Client: What are we starting from?

The target, RNA polymerase subunit sigma-24 from Anaerolineae: MKLMETDWLDQCQRGDSAAIEQLVQTYQADLYRLTLSILADPDEASDAVQETFLAALRALATFRGEAAFKTWLFSIAINLCRTRLARRRTRVRLQNILQILQPSTPALEEKVIQTEKESGLRQLVNNLDEKHRLPIILRYYHNLPIGEIAALLRLPIGTVHSRLNTARERLRATLEEKNT

The starting design, a 74-residue minibinder: MSIREFLGSMIKNGPLAEKNRRIAKYDYPPELQALILVMKDEAAQENGKDRKKTEKIIKDLKEEKKKALERAAQ

Predicted complex (target, then binder):
Amino acid sequence: MKLMETDWLDQCQRGDSAAIEQLVQTYQADLYRLTLSILADPDEASDAVQETFLAALRALATFRGEAAFKTWLFSIAINLCRTRLARRRTRVRLQNILQILQPSTPALEEKVIQTEKESGLRQLVNNLDEKHRLPIILRYYHNLPIGEIAALLRLPIGTVHSRLNTARERLRATLEEKNT
Amino acid sequence: MSIREFLGSMIKNGPLAEKNRRIAKYDYPPELQALILVMKDEAAQENGKDRKKTEKIIKDLKEEKKKALERAAQ
């Protein structure tokens, strides 16, 4: 553990507001870019940044310095984003069930039709399933090396390679369709 | 003030919240740039006719990125 990080982290752990403010100012923009890229919703991304710092402050005693502090923060943020994505999927399923039970809800049907019409090049990555989308985001939005992606996602390196290969093939196939 | 409230006041209000709004509005387009990079990796592994097809896709994606940046600047 680096000496400067230890003193600063001890102050954060004790609730020193100046130290916590410095922590937030140092990492908040990078965390926001990460959570925004995963969640694709500015308000949910901001909430995830707040939750990440709160979880990090509660877990500071467990940080051993074996990874860079930023990588450790990113792992917390990614886990929180996965939870939010799972909750989003459950909410969408419930909305679909309610539409079936209440078929006189035309706004929901219009939203589904508009979502299909609004699908486009910018949504190709967001339309990938999570296990393929996250490696693409980390590799190509954030330019992380494969080994760091494997550590962040807690996957074997070969699995990250395989998921990236599959994701690229799917994106290429869709782009070839649109370019014909 | 709790730590949760303190964090929320910094992240959701004030200068850091404004920086985030600018990131969401103007750090554009990570999706199109990512697609360009994906297709460059594909093209690097291809030759002949397949590479030419992939290079055309890259050119079209770059044009779409240029259009999107122009719209964002308006």

Consultant: All structures and binding outcomes here are computed, not measured. The binder's first helix lies against target Ile20, Phe53 and Leu54. Its second runs from target Tyr32 past Tyr140 to Arg168, and its third covers target Leu121 and Leu175. This is our initial working design.

Client: Take Ile23Leu/Leu35Met. Ile23 touches target Ala29, Tyr32 and Arg33; Leu35 meets target Leu124, Val125 and Leu171.

Consultant: It is a poorer predicted binder. Leu23 loses target Ala29, and Met35 trades target Val125 for Leu175. Both stay hydrophobic, so shape may matter, though either could be responsible.

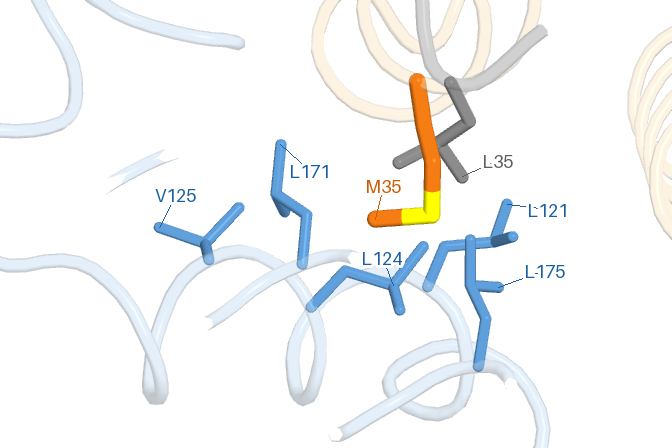
Leu35Met near target Val125, Leu171 and Leu175, with the old side chain gray, the new orange and target residues blue. Dashes in these pictures mark polar contacts in a single prediction; some don't hold up in repeat predictions, and the text doesn't count them.

Client: What about Arg4Ile/Ile57Leu? Arg4 touches target Leu54, near the like-charged Arg58, and Ile57 rests on target Leu175, Glu176 and Asn179.

Consultant: Predicted affinity is far lower. Ile4 keeps the Leu54 contact and a backbone hydrogen bond to target Gln50, but Leu57 retains only Asn179. Lost third-helix packing is a plausible cause, though not isolated.

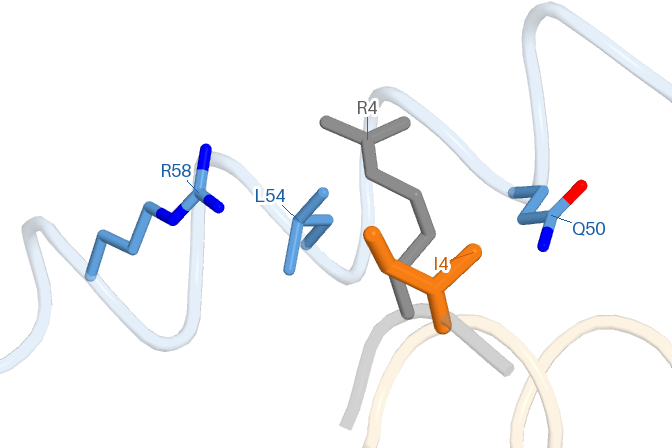
Arg4Ile beside target Gln50, Leu54 and Arg58.

Client: And Leu37Asn, where the leucine leans on target Tyr140?

Consultant: Predicted affinity is about the same, so Leu37 stays. Asn37 still touches Tyr140 and hydrogen-bonds to its backbone, perhaps compensating for reduced hydrophobic contact.

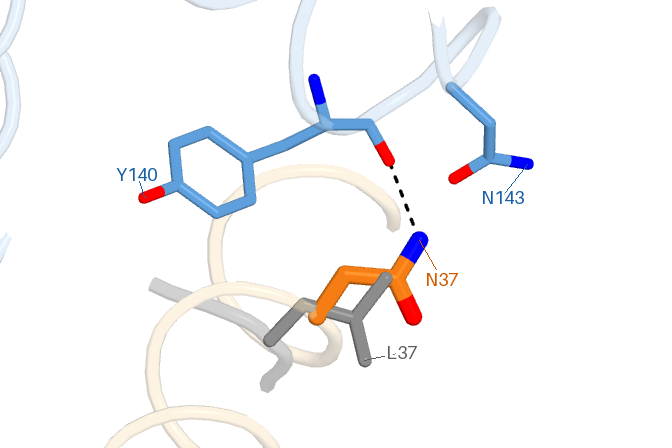
Leu37Asn beside target Tyr140 and Asn143.

Client: How does Val38Ile/Glu42Gln fare? Val38 sits among target Tyr140, Arg168 and Leu171, and Glu42 forms a salt bridge with that arginine.

Consultant: It is predicted to bind more tightly and becomes the working design. Ile38 additionally reaches target Ile136, while Gln42 gives up the bridge and lies against target Arg168 and Arg172. The extra carbon may fill the pocket better, but the mutations cannot be credited separately.

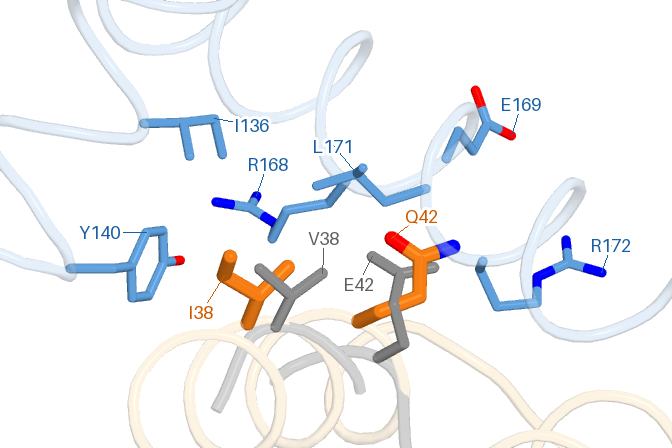
Val38Ile/Glu42Gln among target Ile136, Tyr140, Arg168, Leu171 and Arg172.

Client: Consider Asp41Ile/Glu46Thr. Asp41 hydrogen-bonds to target Tyr140 and touches Arg168; Glu46, in a loop, pairs with target Arg172.

Consultant: This design is predicted to bind much more weakly, and the binder shifts position. Ile41 meets target Arg168 and Leu171 but cannot make the hydrogen bond, and Thr46 has no lasting contact. Removing both acids probably suits this arginine-rich surface poorly.

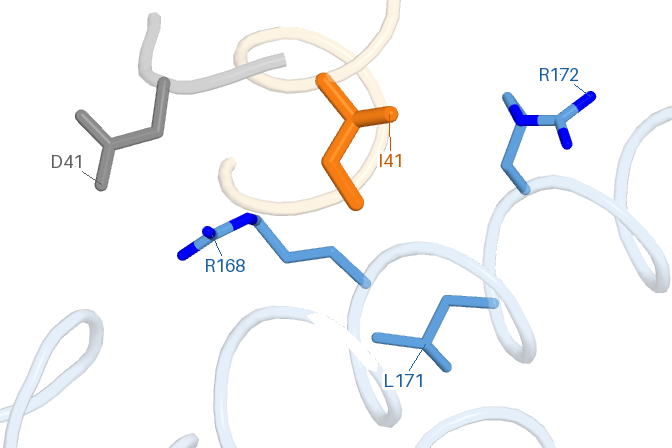
Asp41Ile near target Arg168, Leu171 and Arg172, with the old binder overlaid on the new pose.

Client: What of Arg4Trp/Gln42His? Arg4 lies by target Gln50 and Leu54, and Gln42 by target Arg168 and Arg172.

Consultant: Predicted affinity is essentially unchanged, and neither is kept. Trp4 spreads over target Gln50, Glu51 and Leu54, and His42 adds target Glu169. Both positions seem to accept rings, unless opposing effects cancel.

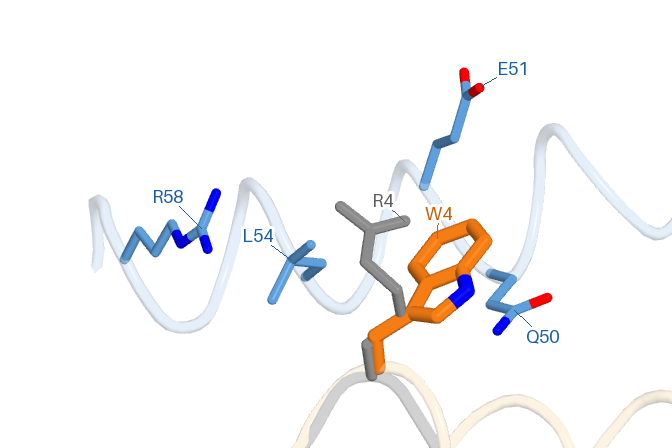
Arg4Trp beside target Gln50, Glu51, Leu54 and Arg58.

Client: And Ile11His/Leu32Lys? Ile11 nestles against target Val49, Gln50 and Phe53, whereas Leu32 now only grazes target Leu121.

Consultant: That is a poorer predicted binder. His11 keeps Phe53 and hydrogen-bonds to target Gln28 but leaves Val49 and Gln50; Lys32 touches Leu121. Binder Lys12 also loses its salt bridge to target Asp47. Polar replacements at hydrophobic contacts may explain the decline.

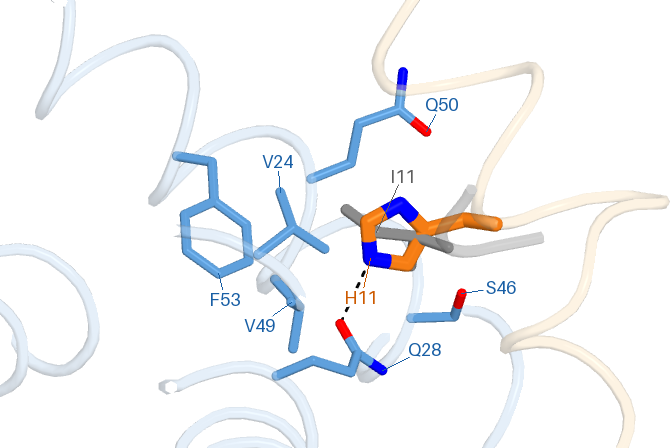
Ile11His near target Gln28, Val49, Gln50 and Phe53.

Client: What does Met39Leu do? The methionine contacts target Leu171, Arg172 and Leu175.

Consultant: Predicted affinity drops. Leu39 no longer reaches Leu171, suggesting that this site needs methionine's length and flexibility.

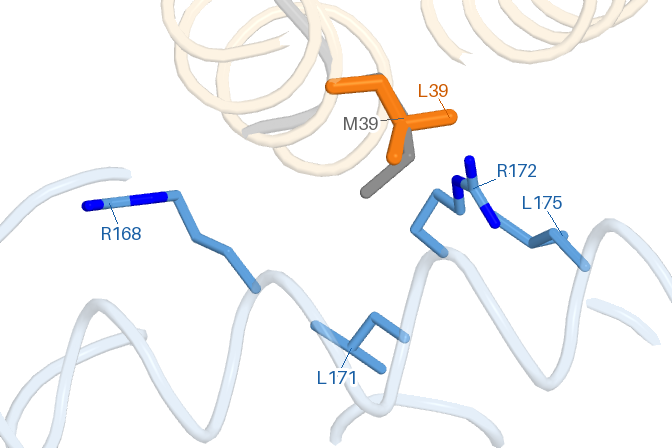
Met39Leu beside target Leu171, Arg172 and Leu175.

Client: And Asn20Arg? Asn20 hydrogen-bonds to target Gln28 and touches Tyr32.

Consultant: The design is predicted to bind more weakly. Arg20 preserves both interactions, so its own contacts don't explain why, although binder Lys12 loses a hydrogen bond to target Gln50.

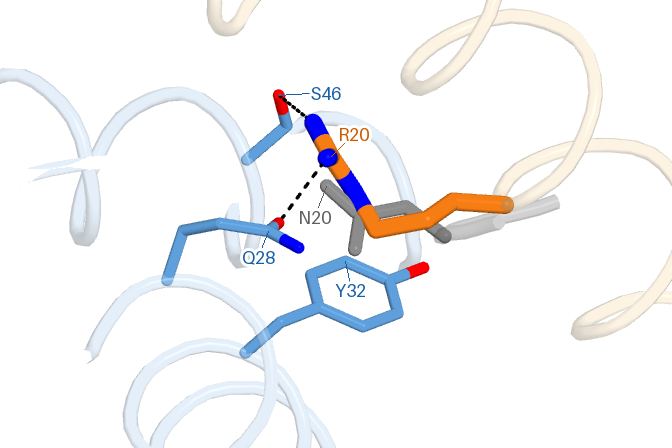
Asn20Arg near target Gln28, Tyr32 and Ser46.

Client: Suppose Asn20His/Ile23Val instead. Besides Asn20's bond to target Gln28, that involves Ile23's contacts with target Tyr32 and Arg33.

Consultant: Its predicted affinity is lower than the working design's. His20 touches target Gln28 and Tyr32 without the hydrogen bond, and the shorter Val23 makes no consistent contact. Either loss could account for it.

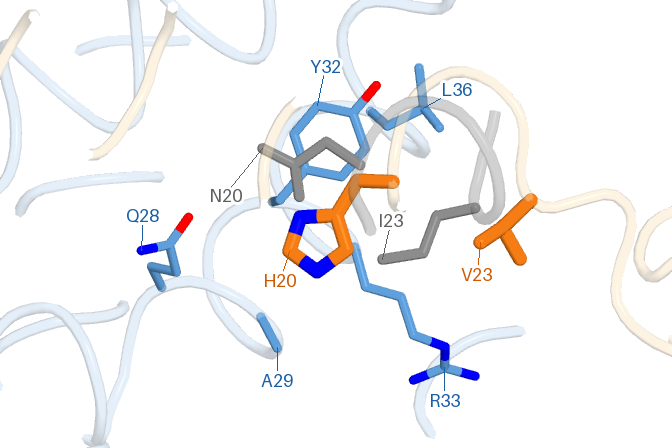
Asn20His/Ile23Val near target Gln28, Tyr32 and Arg33.

Client: How about Gln42Leu, where glutamine lies against target Arg168 and Arg172?

Consultant: It gives a poorer predicted binder. Leu42 keeps only Arg172, and neighboring binder Asp41 loses Arg168 too. With histidine apparently tolerated, this charged patch seems to prefer a polar partner.

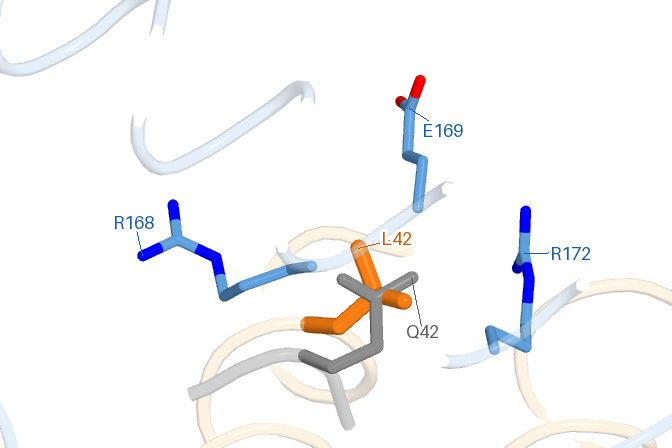
Gln42Leu beside target Arg168, Glu169 and Arg172.

Client: And Ile38Gln? Ile38 occupies the pocket formed by target Ile136, Tyr140, Arg168 and Leu171.

Consultant: Predicted affinity falls sharply. Gln38 touches only Arg168, and binder Asp41 loses its hydrogen bond to Tyr140. An amide is probably ill suited to this largely hydrophobic pocket.

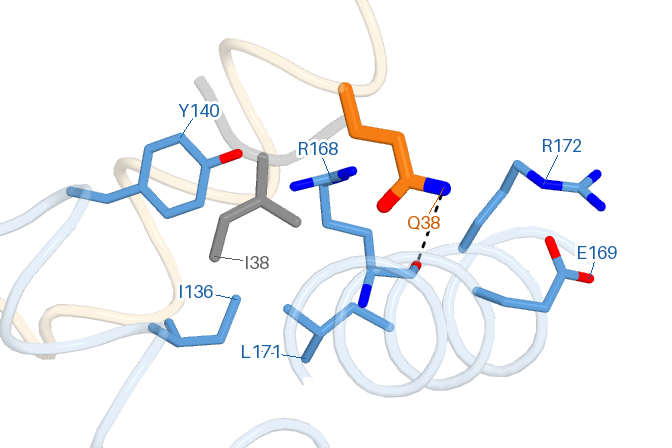
Ile38Gln among target Ile136, Tyr140, Arg168 and Leu171.

Client: What happens with Leu16Ser/Ile38Tyr? Leu16 just brushes target Val24 and Gln28, while Ile38 sits in that same pocket.

Consultant: This is a far poorer predicted binder. Ser16 contacts Gln28, but Tyr38 is out of the pocket, merely skimming target Arg172. The ring is likely too bulky, though the serine may contribute.

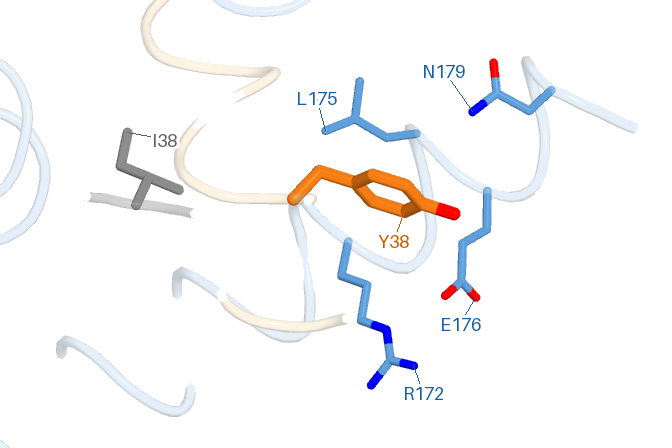
Ile38Tyr with target Arg172, Leu175, Glu176 and Asn179, the old binder overlaid on the new pose.

Client: And Leu16Tyr, at that light contact with target Val24 and Gln28?

Consultant: Predicted affinity hardly moves, so Leu16 remains. Tyr16 covers target Val24, Gln25 and Gln28, but binder Lys12 loses its hydrogen bond to target Gln50, possibly offsetting the gain.

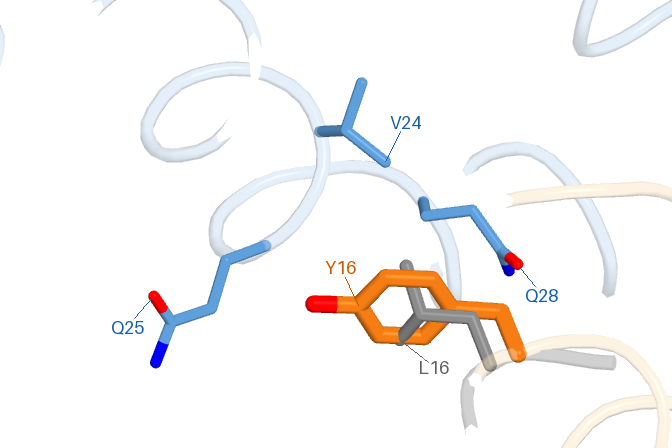
Leu16Tyr beside target Val24, Gln25 and Gln28.

Client: Take Tyr28His/Glu31Asp. Tyr28 rests on target Glu118, Leu121 and Arg122; Glu31 salt-bridges that arginine and touches target Tyr141.

Consultant: The pair is predicted to bind more weakly. Asp31 keeps the bridge and hydrogen-bonds to Tyr141, whereas His28 exchanges the tyrosine's contacts for a hydrogen bond to target Ser119. Losing the broad ring's packing is the likelier cause.

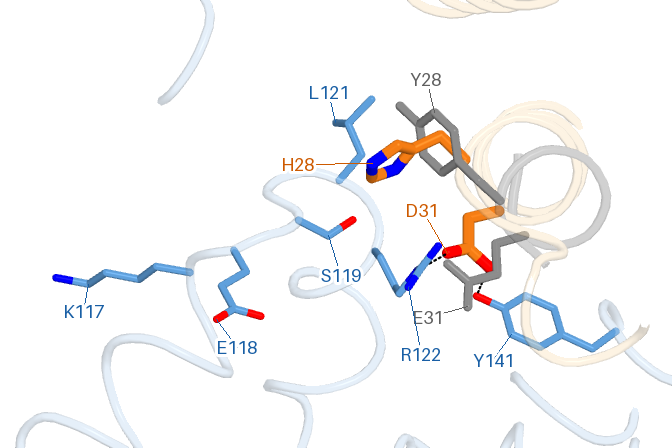
Tyr28His/Glu31Asp near target Glu118, Ser119, Leu121, Arg122 and Tyr141.

Client: What about Leu7Phe/Gln45Tyr? Leu7 touches target Phe53 and Leu54, and Gln45 scarcely reaches target Asn165 and Arg168.

Consultant: Predicted affinity is lower. Phe7 adds target Ile20, Val24 and Leu57, while Tyr45 stays peripheral. The contacts don't explain this, and touching more residues need not mean fitting better.

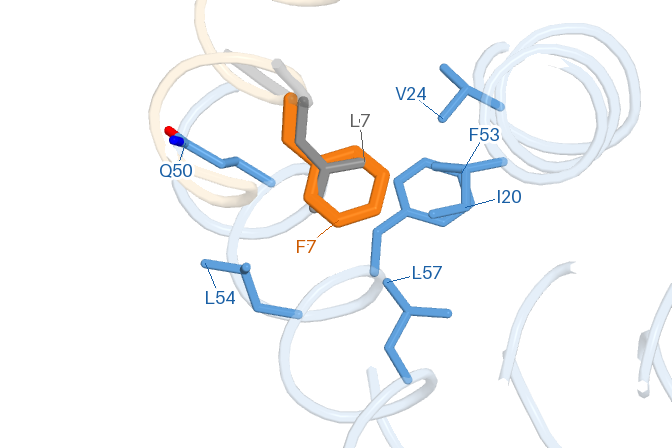
Leu7Phe among target Ile20, Val24, Phe53, Leu54 and Leu57.

Client: And Asp27Ser? In the working design, Asp27 forms a salt bridge with target Arg122.

Consultant: It is a better predicted binder and is carried forward. Ser27 hydrogen-bonds to Arg122 instead. Binder Glu31 already pairs with that arginine, so a neutral hydroxyl may keep the link without crowding acids together.

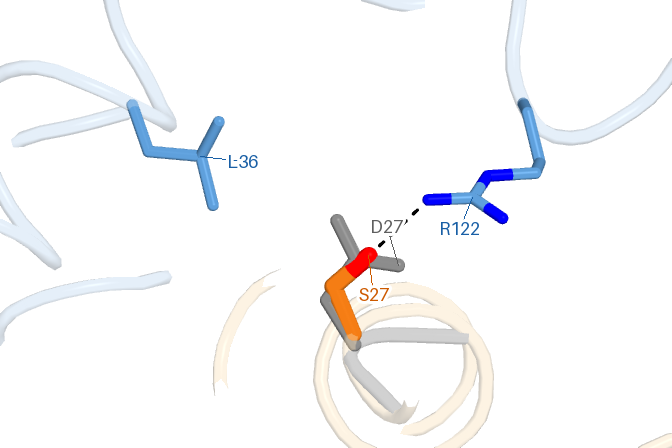
Asp27Ser near target Leu36 and Arg122.

Client: Which design is best overall?

Consultant: Asp27Ser/Val38Ile/Glu42Gln, whose predicted affinity is far higher than the starting design's, with a confidently modelled interface.

Its sequence: MSIREFLGSMIKNGPLAEKNRRIAKYSYPPELQALILIMKDQAAQENGKDRKKTEKIIKDLKEEKKKALERAAQ

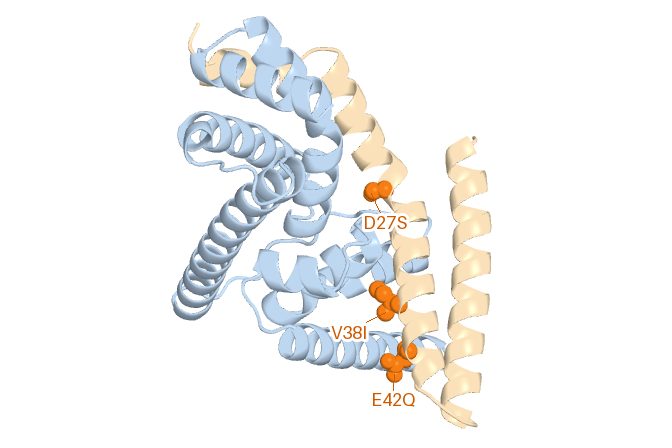
The final complex, with the target pale blue, the binder pale orange and side chains differing from the start as orange spheres.

Client: So what does this target want from a binder?

Consultant: The predictions favor closely fitted hydrophobic side chains: binder Ile38 in the pocket between target Ile136, Tyr140 and Leu171, and binder Met39 reaching target Leu171 and Leu175. Paired mutations suggest, less firmly, keeping binder Leu7, Ile11, Ile23, Tyr28 and Ile57.

Around the target's arginines they favor polar groups, not always acids: binder Ser27 and Glu31 at Arg122, and binder Asp41, Gln42 and Glu46 around Arg168 and Arg172. Binder Asn20 suits target Gln28, while binder positions 16 and 37 look more forgiving.

They argue against an amide or bulky ring at binder position 38, leucine at 39 or 42, arginine at 20, and removing the acids at 41 and 46 together.